# A nanobody against a putative ADA regulatory protein, swap by swap

The target, a putative ADA regulatory protein from Lactobacillales: MSNHVWVTEIDYVLNQHYAENITLDELAARVHGSKSHLRHVYKAQTGITPQQKLVTIRLSHAEHQLTNSSHSVAQIGRAVGIPNTAYFIKLFKKHYGVSPLQYRLAN

The starting nanobody (numbered sequentially, like the target): QVQLAESGGGLVQPGGSLRLSCSASGGISKIVLMGWYRQAPGKQRELVASIFLLGGEDTNYADSVKGRFTISRDNVEKRVYLEMNNLKPEDTAVYYCNAEKVNVNYWGQGTQVTVSS

In silico complex, binder last:
Amino acid sequence: MSNHVWVTEIDYVLNQHYAENITLDELAARVHGSKSHLRHVYKAQTGITPQQKLVTIRLSHAEHQLTNSSHSVAQIGRAVGIPNTAYFIKLFKKHYGVSPLQYRLAN
Amino acid sequence: QVQLAESGGGLVQPGGSLRLSCSASGGISKIVLMGWYRQAPGKQRELVASIFLLGGEDTNYADSVKGRFTISRDNVEKRVYLEMNNLKPEDTAVYYCNAEKVNVNYWGQGTQVTVSS
């Protein structure tokens, strides 16, 4: 499988299954490659790791739910695959500069 | 909707230095990654350097430029720089600024870097 096909397949899996418990082993299995080769090729082609990409996808969906639903912060964290609420808040704040609740109230 | 403006390309001698700049404007909220790609005639476009903008500054470099090139950012203005030192003829290419929102990529027009004696 060419390096471009690997990136496309990984991106597809991450976008379709972002709320699930995706491991690097599971990604490697889906593209029939090794874990270390997959991480290296993905980062060389895209500039970030598959795990970094997954976080961005999860937080993007969380942001959308914060502005387009009345779900609680805890419910949103679980729905996007970050079920530890304290960790979700920390990660969201690290990425968006404000807590999820602050983000909702400003938007 | 994101517009990228590159500057800083040009002609330099081997061993010289250049500093590329890229500014993002328009709908720049939620940009998660910025970086530089390059394409030489007859070659595929390749990633040169990137910087992950959320949660800190995680940088990535192509092996061929490590130790010679440095990517950095200006947090306030969504601007990135590529400082290129000890330039070699092999670095001759069109350099493109890239910005990524989740799953959407934006590209600059490109700036020519030519390393020739």

Everything said here about structure and binding comes from computed predictions rather than measurements.

## The loops facing the target's I48, K53, T56 and H95

The first mutant was V32S/L54I. In the starting nanobody, V32 of CDR1 rested against the target's T56, and L54 of CDR2 against its H95. Predicted binding was essentially unchanged, so the starting design remained the reference, the best design so far and the parent of the next mutant. S32 still touched T56, while I54 reached both T56 and H95. The pair seemed to cover much the same surface as before.

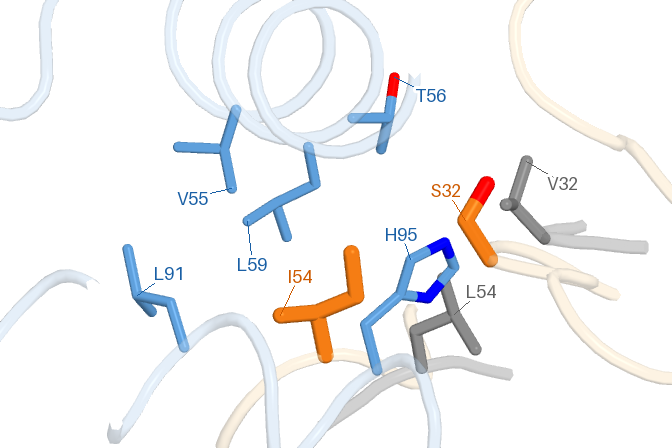
L54I and V32S near the target's T56 and H95, with old side chains in gray, new ones in orange and target residues in blue. Dashes in these pictures mark polar contacts in a single prediction; the text goes by what most predictions agree on, which may be fewer bonds.

Next came S29N/E100L. The binder's S29 had no stable partner, whereas E100 in CDR3 formed a salt bridge with the target's K53. Predicted affinity rose, and both swaps entered the reference. N29 found no partner either, and L100 only grazed the target's I48, but the backbone of the binder's V102 gained a hydrogen bond to K53. Partly burying a carboxylate strips it of water, a cost that the salt bridge may not have repaid, though neither swap was tested alone.

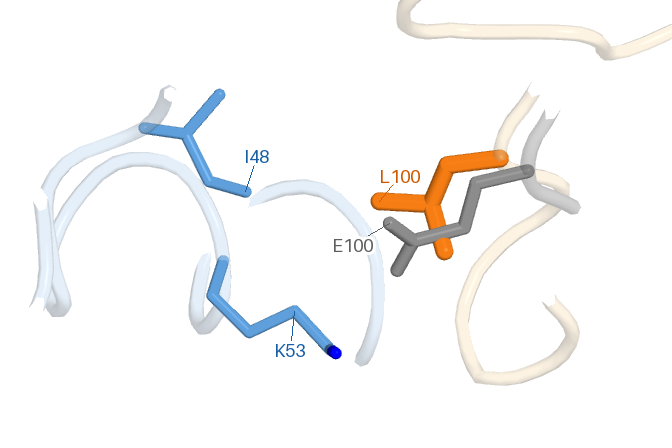
E100L beside the target's I48 and K53.

L33I/S50G/L54W altered three contacting residues. L33 had leaned on the target's I48, S50 had hydrogen-bonded to the backbone of its G47, and L54 had met its H95. The combination was computed to be highly unfavorable and was dropped. No reliable binding pose emerged. The missing serine hydroxyl and the bulk of tryptophan were both plausible causes.

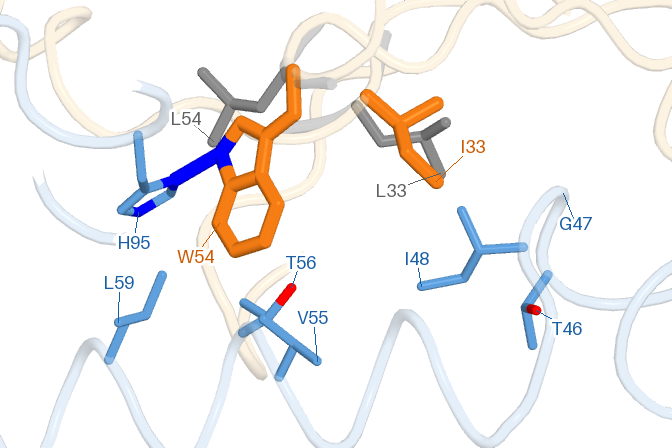
L54W and L33I, with target residues including G47, I48, T56 and H95.

V32A/K101R shortened a valine that touched the target's T56 and H95, and replaced a CDR3 lysine with no lasting contact. By the score, this mutant was far inferior to the reference. The nanobody could not be placed with confidence, so no contacts were available to explain why such modest swaps cost so much.

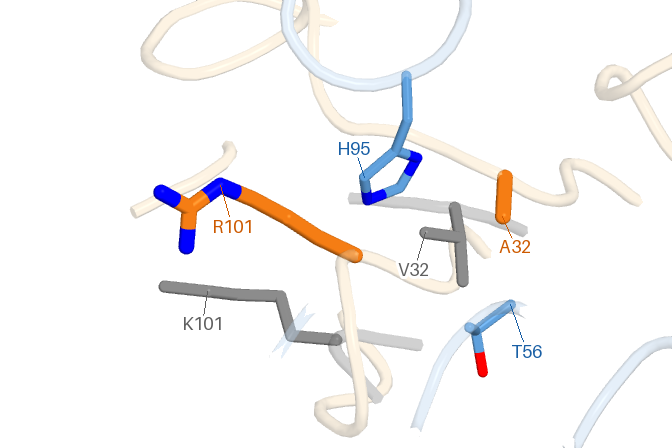
V32A and K101R, shown with the target's T56 and H95.

L33F/V102Y introduced two aromatic rings. L33 had sat against the target's I48, while V102 had touched I57 and S60 and bonded to K53 through its backbone. Predicted affinity fell steeply, and the reference stood. There was no trustworthy pose to inspect, but either ring may have been too large for the space beside the target.

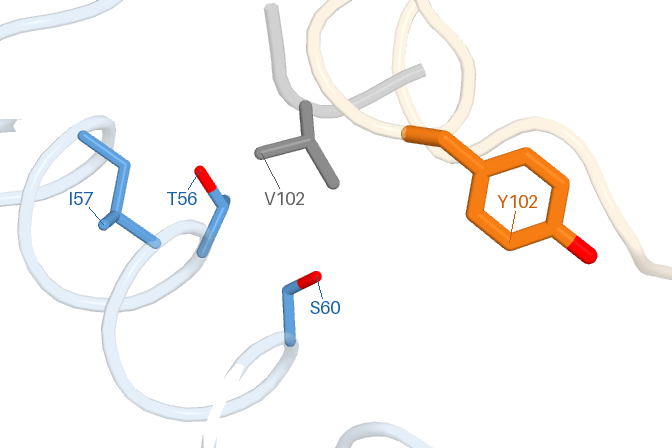
V102Y laid onto the earlier design's pose, near the target's T56, I57 and S60.

In L54Q/D58S/L100M, the outgoing L54 had contacted the target's H95, and L100 had brushed I48. D58 had made a salt bridge to the target's K43 and a hydrogen bond to Q52. The swaps were predicted to impair binding and were not kept. Q54 added a hydrogen bond to H95, S58 preserved the one to Q52, and M100 lay lightly against I48 and K53. The K43 salt bridge was gone, which may have outweighed the new bond.

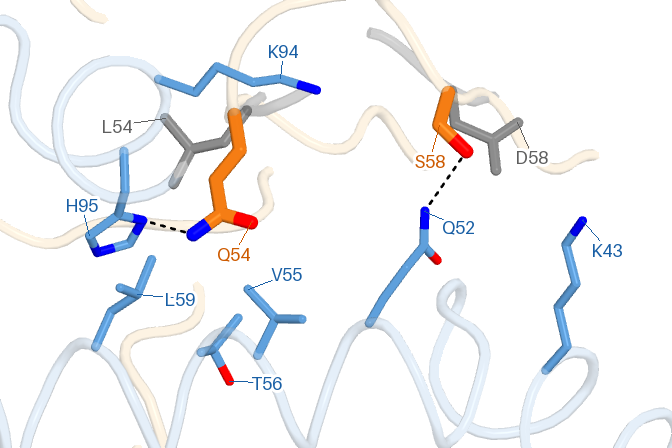
L54Q and D58S among target residues including K43, Q52 and H95.

F52G/D58T removed a CDR2 ring that lay across the target's I48, Q52 and T56, along with the aspartate that engaged K43 and Q52. This pair was computed to be strongly unfavorable and gave no dependable pose. Glycine cannot replace the packing surface of phenylalanine, and threonine carries no charge, so either loss could have contributed.

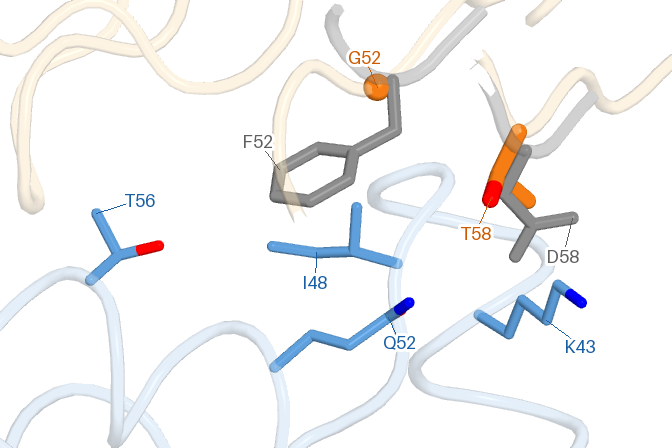
F52G and D58T with the target's K43, I48, Q52 and T56.

## CDR1 position 33 and the tip of CDR3

L33V/N103Q trimmed the leucine on the target's I48 and lengthened the asparagine that hydrogen-bonded to its N15 and K53. A large fall in predicted affinity followed, and the mutant was set aside. Its placement on the target was uncertain. Hydrogen bonds need precise geometry, so glutamine's extra carbon may have misplaced the amide, although the valine could also have been responsible.

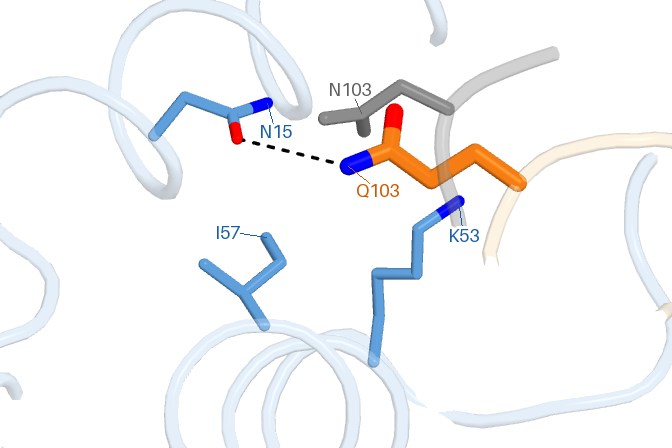
N103Q near the target's N15, K53 and I57.

L33N changed only the leucine resting on the target's I48. It was superior by the score and became the reference. N33 still lay against I48 and showed no new hydrogen bond, so the contacts did not explain the gain. One possibility is that this site, near the backbone of the target's T46 and G47, suited a compact polar group better than a hydrocarbon.

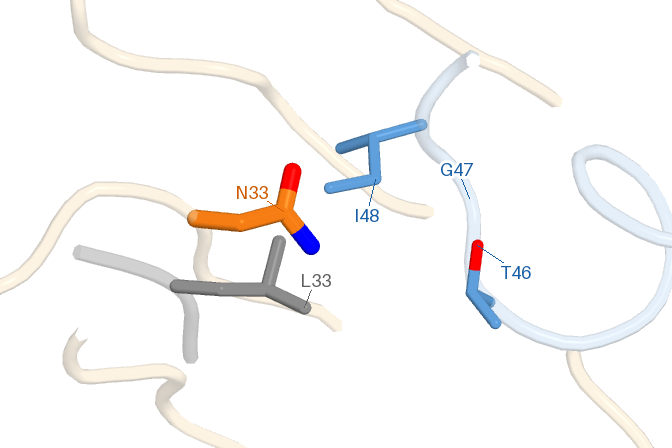
L33N beside the target's T46, G47 and I48.

D58S/V102N followed. D58 had been hydrogen-bonded to the target's Q52, while V102 had held K53 through its backbone and also touched I57 and S60. The pair was predicted to impair binding severely and was discarded. No convincing complex was modelled. A polar amide may have fitted poorly against I57, and removing the charge at binder position 58 may have added to the cost.

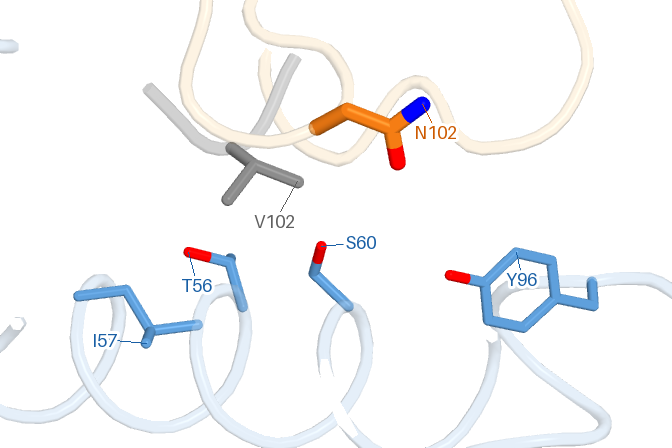
V102N with the target's T56, I57, S60 and Y96.

## CDR2 between the target's K43 and H95

L54I/D58E/K101R combined three conservative swaps. L54 had touched the target's H95, D58 had bonded to Q52, and K101 had no regular partner. The mutant was inferior to the reference by the score. Yet I54 retained H95, and E58 retained Q52 while forming a salt bridge with K43. R101 made no stable contact, and nothing at the interface accounted for the decline.

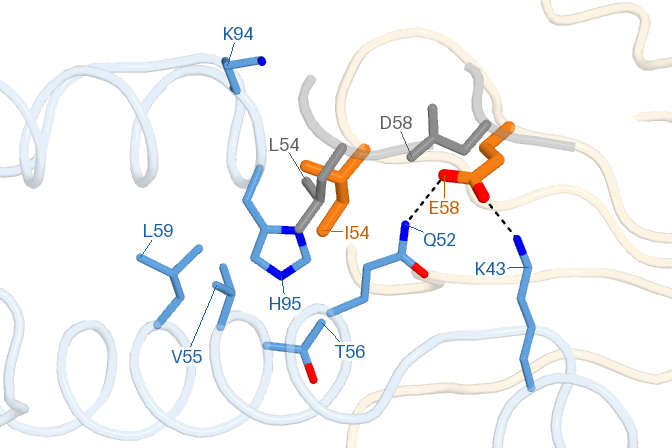
L54I and D58E, with target residues including K43, Q52 and H95.

K30G/L54I/D58E repeated those CDR2 swaps at the target's H95 and Q52, left K101 alone, and removed a CDR1 lysine that had formed a salt bridge with the target's E63 and touched Y96. Predicted affinity rose, and all three swaps were carried forward. G30 had no steady contact, I54 met K94 and H95, and E58 again engaged K43 and Q52. Elsewhere, the binder's F52 lost touch with T56, and its N60 with G47.

The difference from the previous mutant lay in gaining G30, retaining K101, or both. Glycine may have let CDR1 relax, and an exposed salt bridge is often worth little.

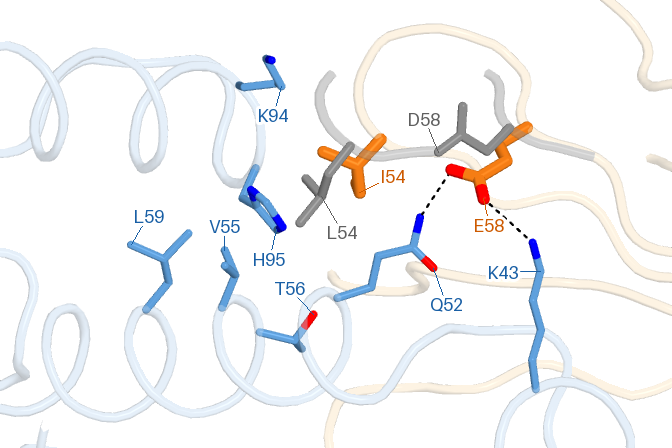
L54I and D58E, with target residues including K43, Q52, K94 and H95.

## CDR1 and CDR3 along the target's T56 helix

V32N/I54M/N103G involved all three loops. V32 had rested on the target's T56, I54 on K94 and H95, and N103 had bonded to N15 and K53. The result was computed to be very unfavorable, with no well-defined pose. Glycine removed the amide at position 103, a likely cost, though one that could not be separated from the other swaps.

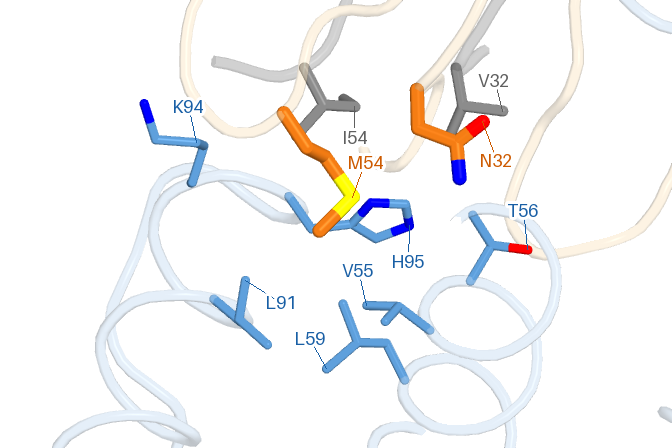
I54M and V32N near target residues including T56, K94 and H95.

V32N/N103Y again replaced the valine on the target's T56, this time with tyrosine standing in for the asparagine bonded to N15 and K53. Predicted affinity fell sharply, leaving the reference in place. The binding mode was unresolved. A large ring would be unlikely to reproduce asparagine's hydrogen bonds, but N32, shared with the previous mutant, was also a suspect.

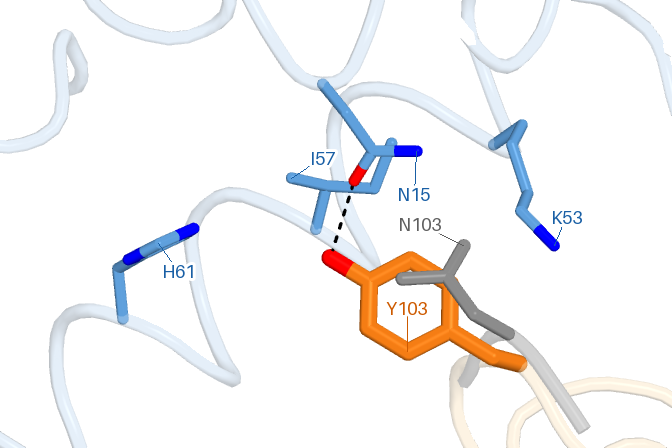
N103Y with the target's N15, K53, I57 and H61.

V32A/V102G shrank two valines that both touched the target's T56. V102 had also contacted S60 and made a backbone hydrogen bond to K53. The pair was predicted to improve binding and joined the reference. A32 stayed on T56, and the backbone of G102 now bonded to that threonine. The binder's N29 reached Y96, its G30 backbone bonded to H95, and F52 regained T56, while I54 let go of K94.

Smaller side chains probably let the loops settle closer to the helix. V32A had fared badly alongside K101R in an earlier reference, so its effect could not be judged apart from its context.

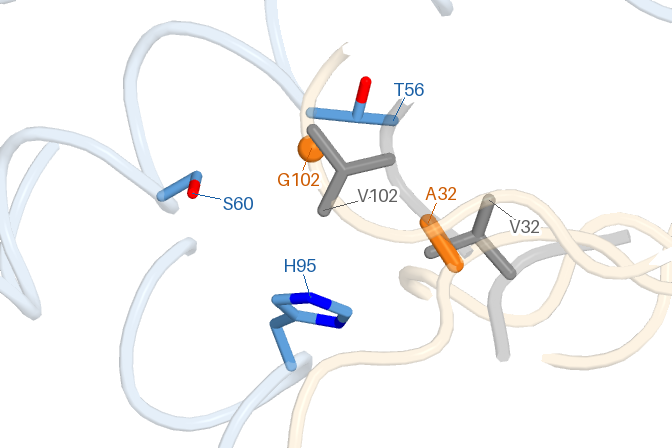
V102G and V32A around the target's T56, S60 and H95.

E57D/K101R preserved the charges of two binder residues, neither in steady contact with the target. It was computed to be unfavorable and was not adopted. The new residues made no stable contacts either. However, the binder's I54 lost T56, N60 lost G47 and L100 lost K53, while its L47 picked up the target's G47. This suggested an indirect effect on loop shape or seating.

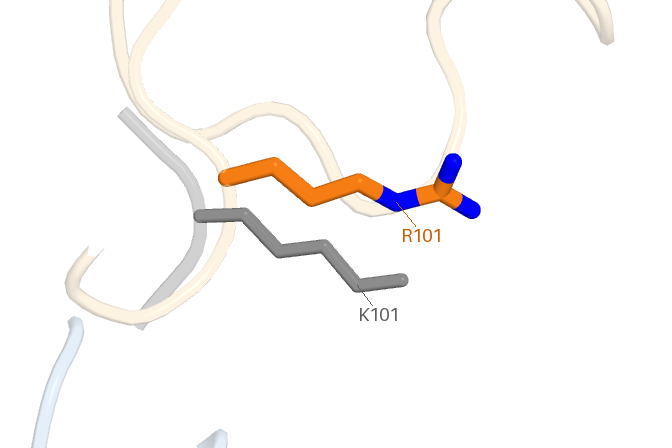
K101R, with no target residue close enough to be drawn.

In I31M/A32S, the original I31 had only skimmed the target's H95, and A32 had sat on T56. The score placed this mutant far below the reference. M31 still skimmed H95, and S32 added a hydrogen bond to T56. The binder's L100 also reached T56, and G30 bonded to the backbone of H95, but F52 and I54 both came away from T56. Lost CDR2 packing may have mattered more than the new bonds. Serine had been tolerated at position 32 in the first mutant, so it could not simply be blamed here.

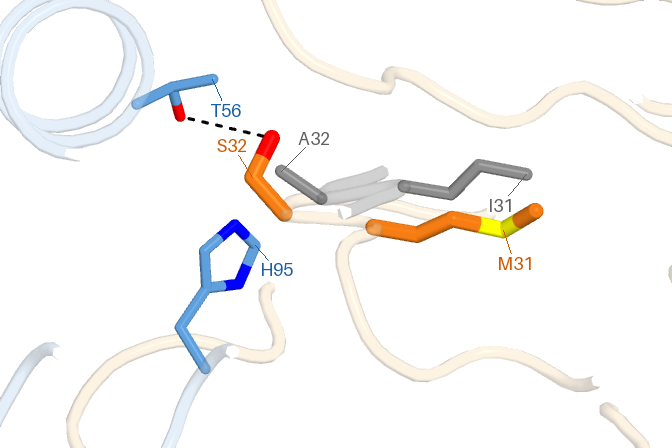
A32S and I31M beside the target's T56 and H95.

A32N changed just the alanine on the target's T56. It was predicted to impair binding greatly, and the reference was retained. N32 touched T56 and H95 and hydrogen-bonded to the histidine, but the binder's I54 no longer packed against T56, nor N103 against N15. The amide may have pushed neighboring loops out of place or paid too much to shed its water. Either reading fitted the two earlier mutants containing N32.

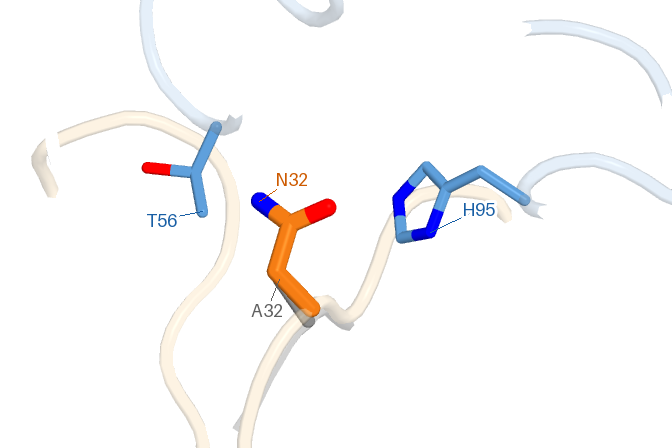
A32N beside the target's T56 and H95.

## The whole interface

The best design overall was the reference established by V32A/V102G. It carried S29N/K30G/V32A/L33N/L54I/D58E/E100L/V102G, was far superior to the start by the score, and had a confidently predicted interface.

Its sequence: QVQLAESGGGLVQPGGSLRLSCSASGGINGIANMGWYRQAPGKQRELVASIFLIGGEETNYADSVKGRFTISRDNVEKRVYLEMNNLKPEDTAVYYCNALKGNVNYWGQGTQVTVSS

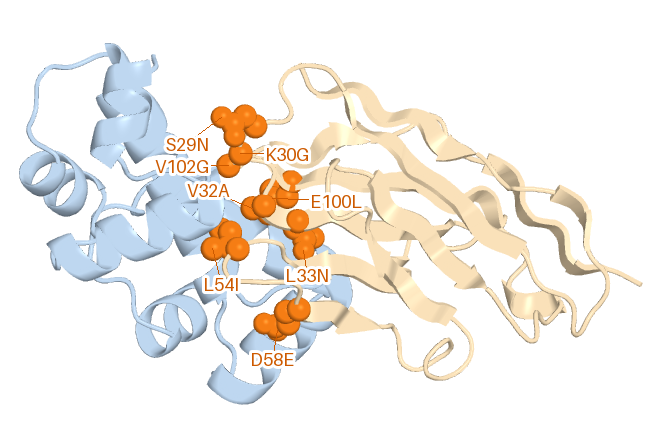
The final complex, with the target in pale blue, the binder in pale orange and side chains that differ from the start as orange spheres.

The predictions favored nonpolar packing at the center of this site. The binder's aromatic F52 covered the target's I48, Q52 and T56, and the medium-sized I54 met V55, T56 and H95. Small residues were favored around them: A32 against T56, with G30 and G102 offering backbone hydrogen bonds to H95 and T56. N29 rested on the target's Y96, and an uncharged L100 lay along K53.

Toward the edges, the favored side chains were polar. The binder's acidic E58 paired with K43 and Q52, and N103 bonded to N15 while touching I57. Y37 and S50 held the target's backbone from Q45 to G47, with the binder's N60 packed nearby. Asparagine at position 33, against I48, was the only gain traced to a single swap; the others were supported as combinations.

The clearest thing to avoid was asparagine at binder position 32. With less certainty, because the swaps came in groups, the predictions also disfavored large rings at 33, 54 and 102, replacing F52 or N103, removing the acid at 58, and arginine at 101. An added hydrogen bond did not reliably help. The predictions favored small side chains near the target's T56 that left the packing of F52 and I54 intact.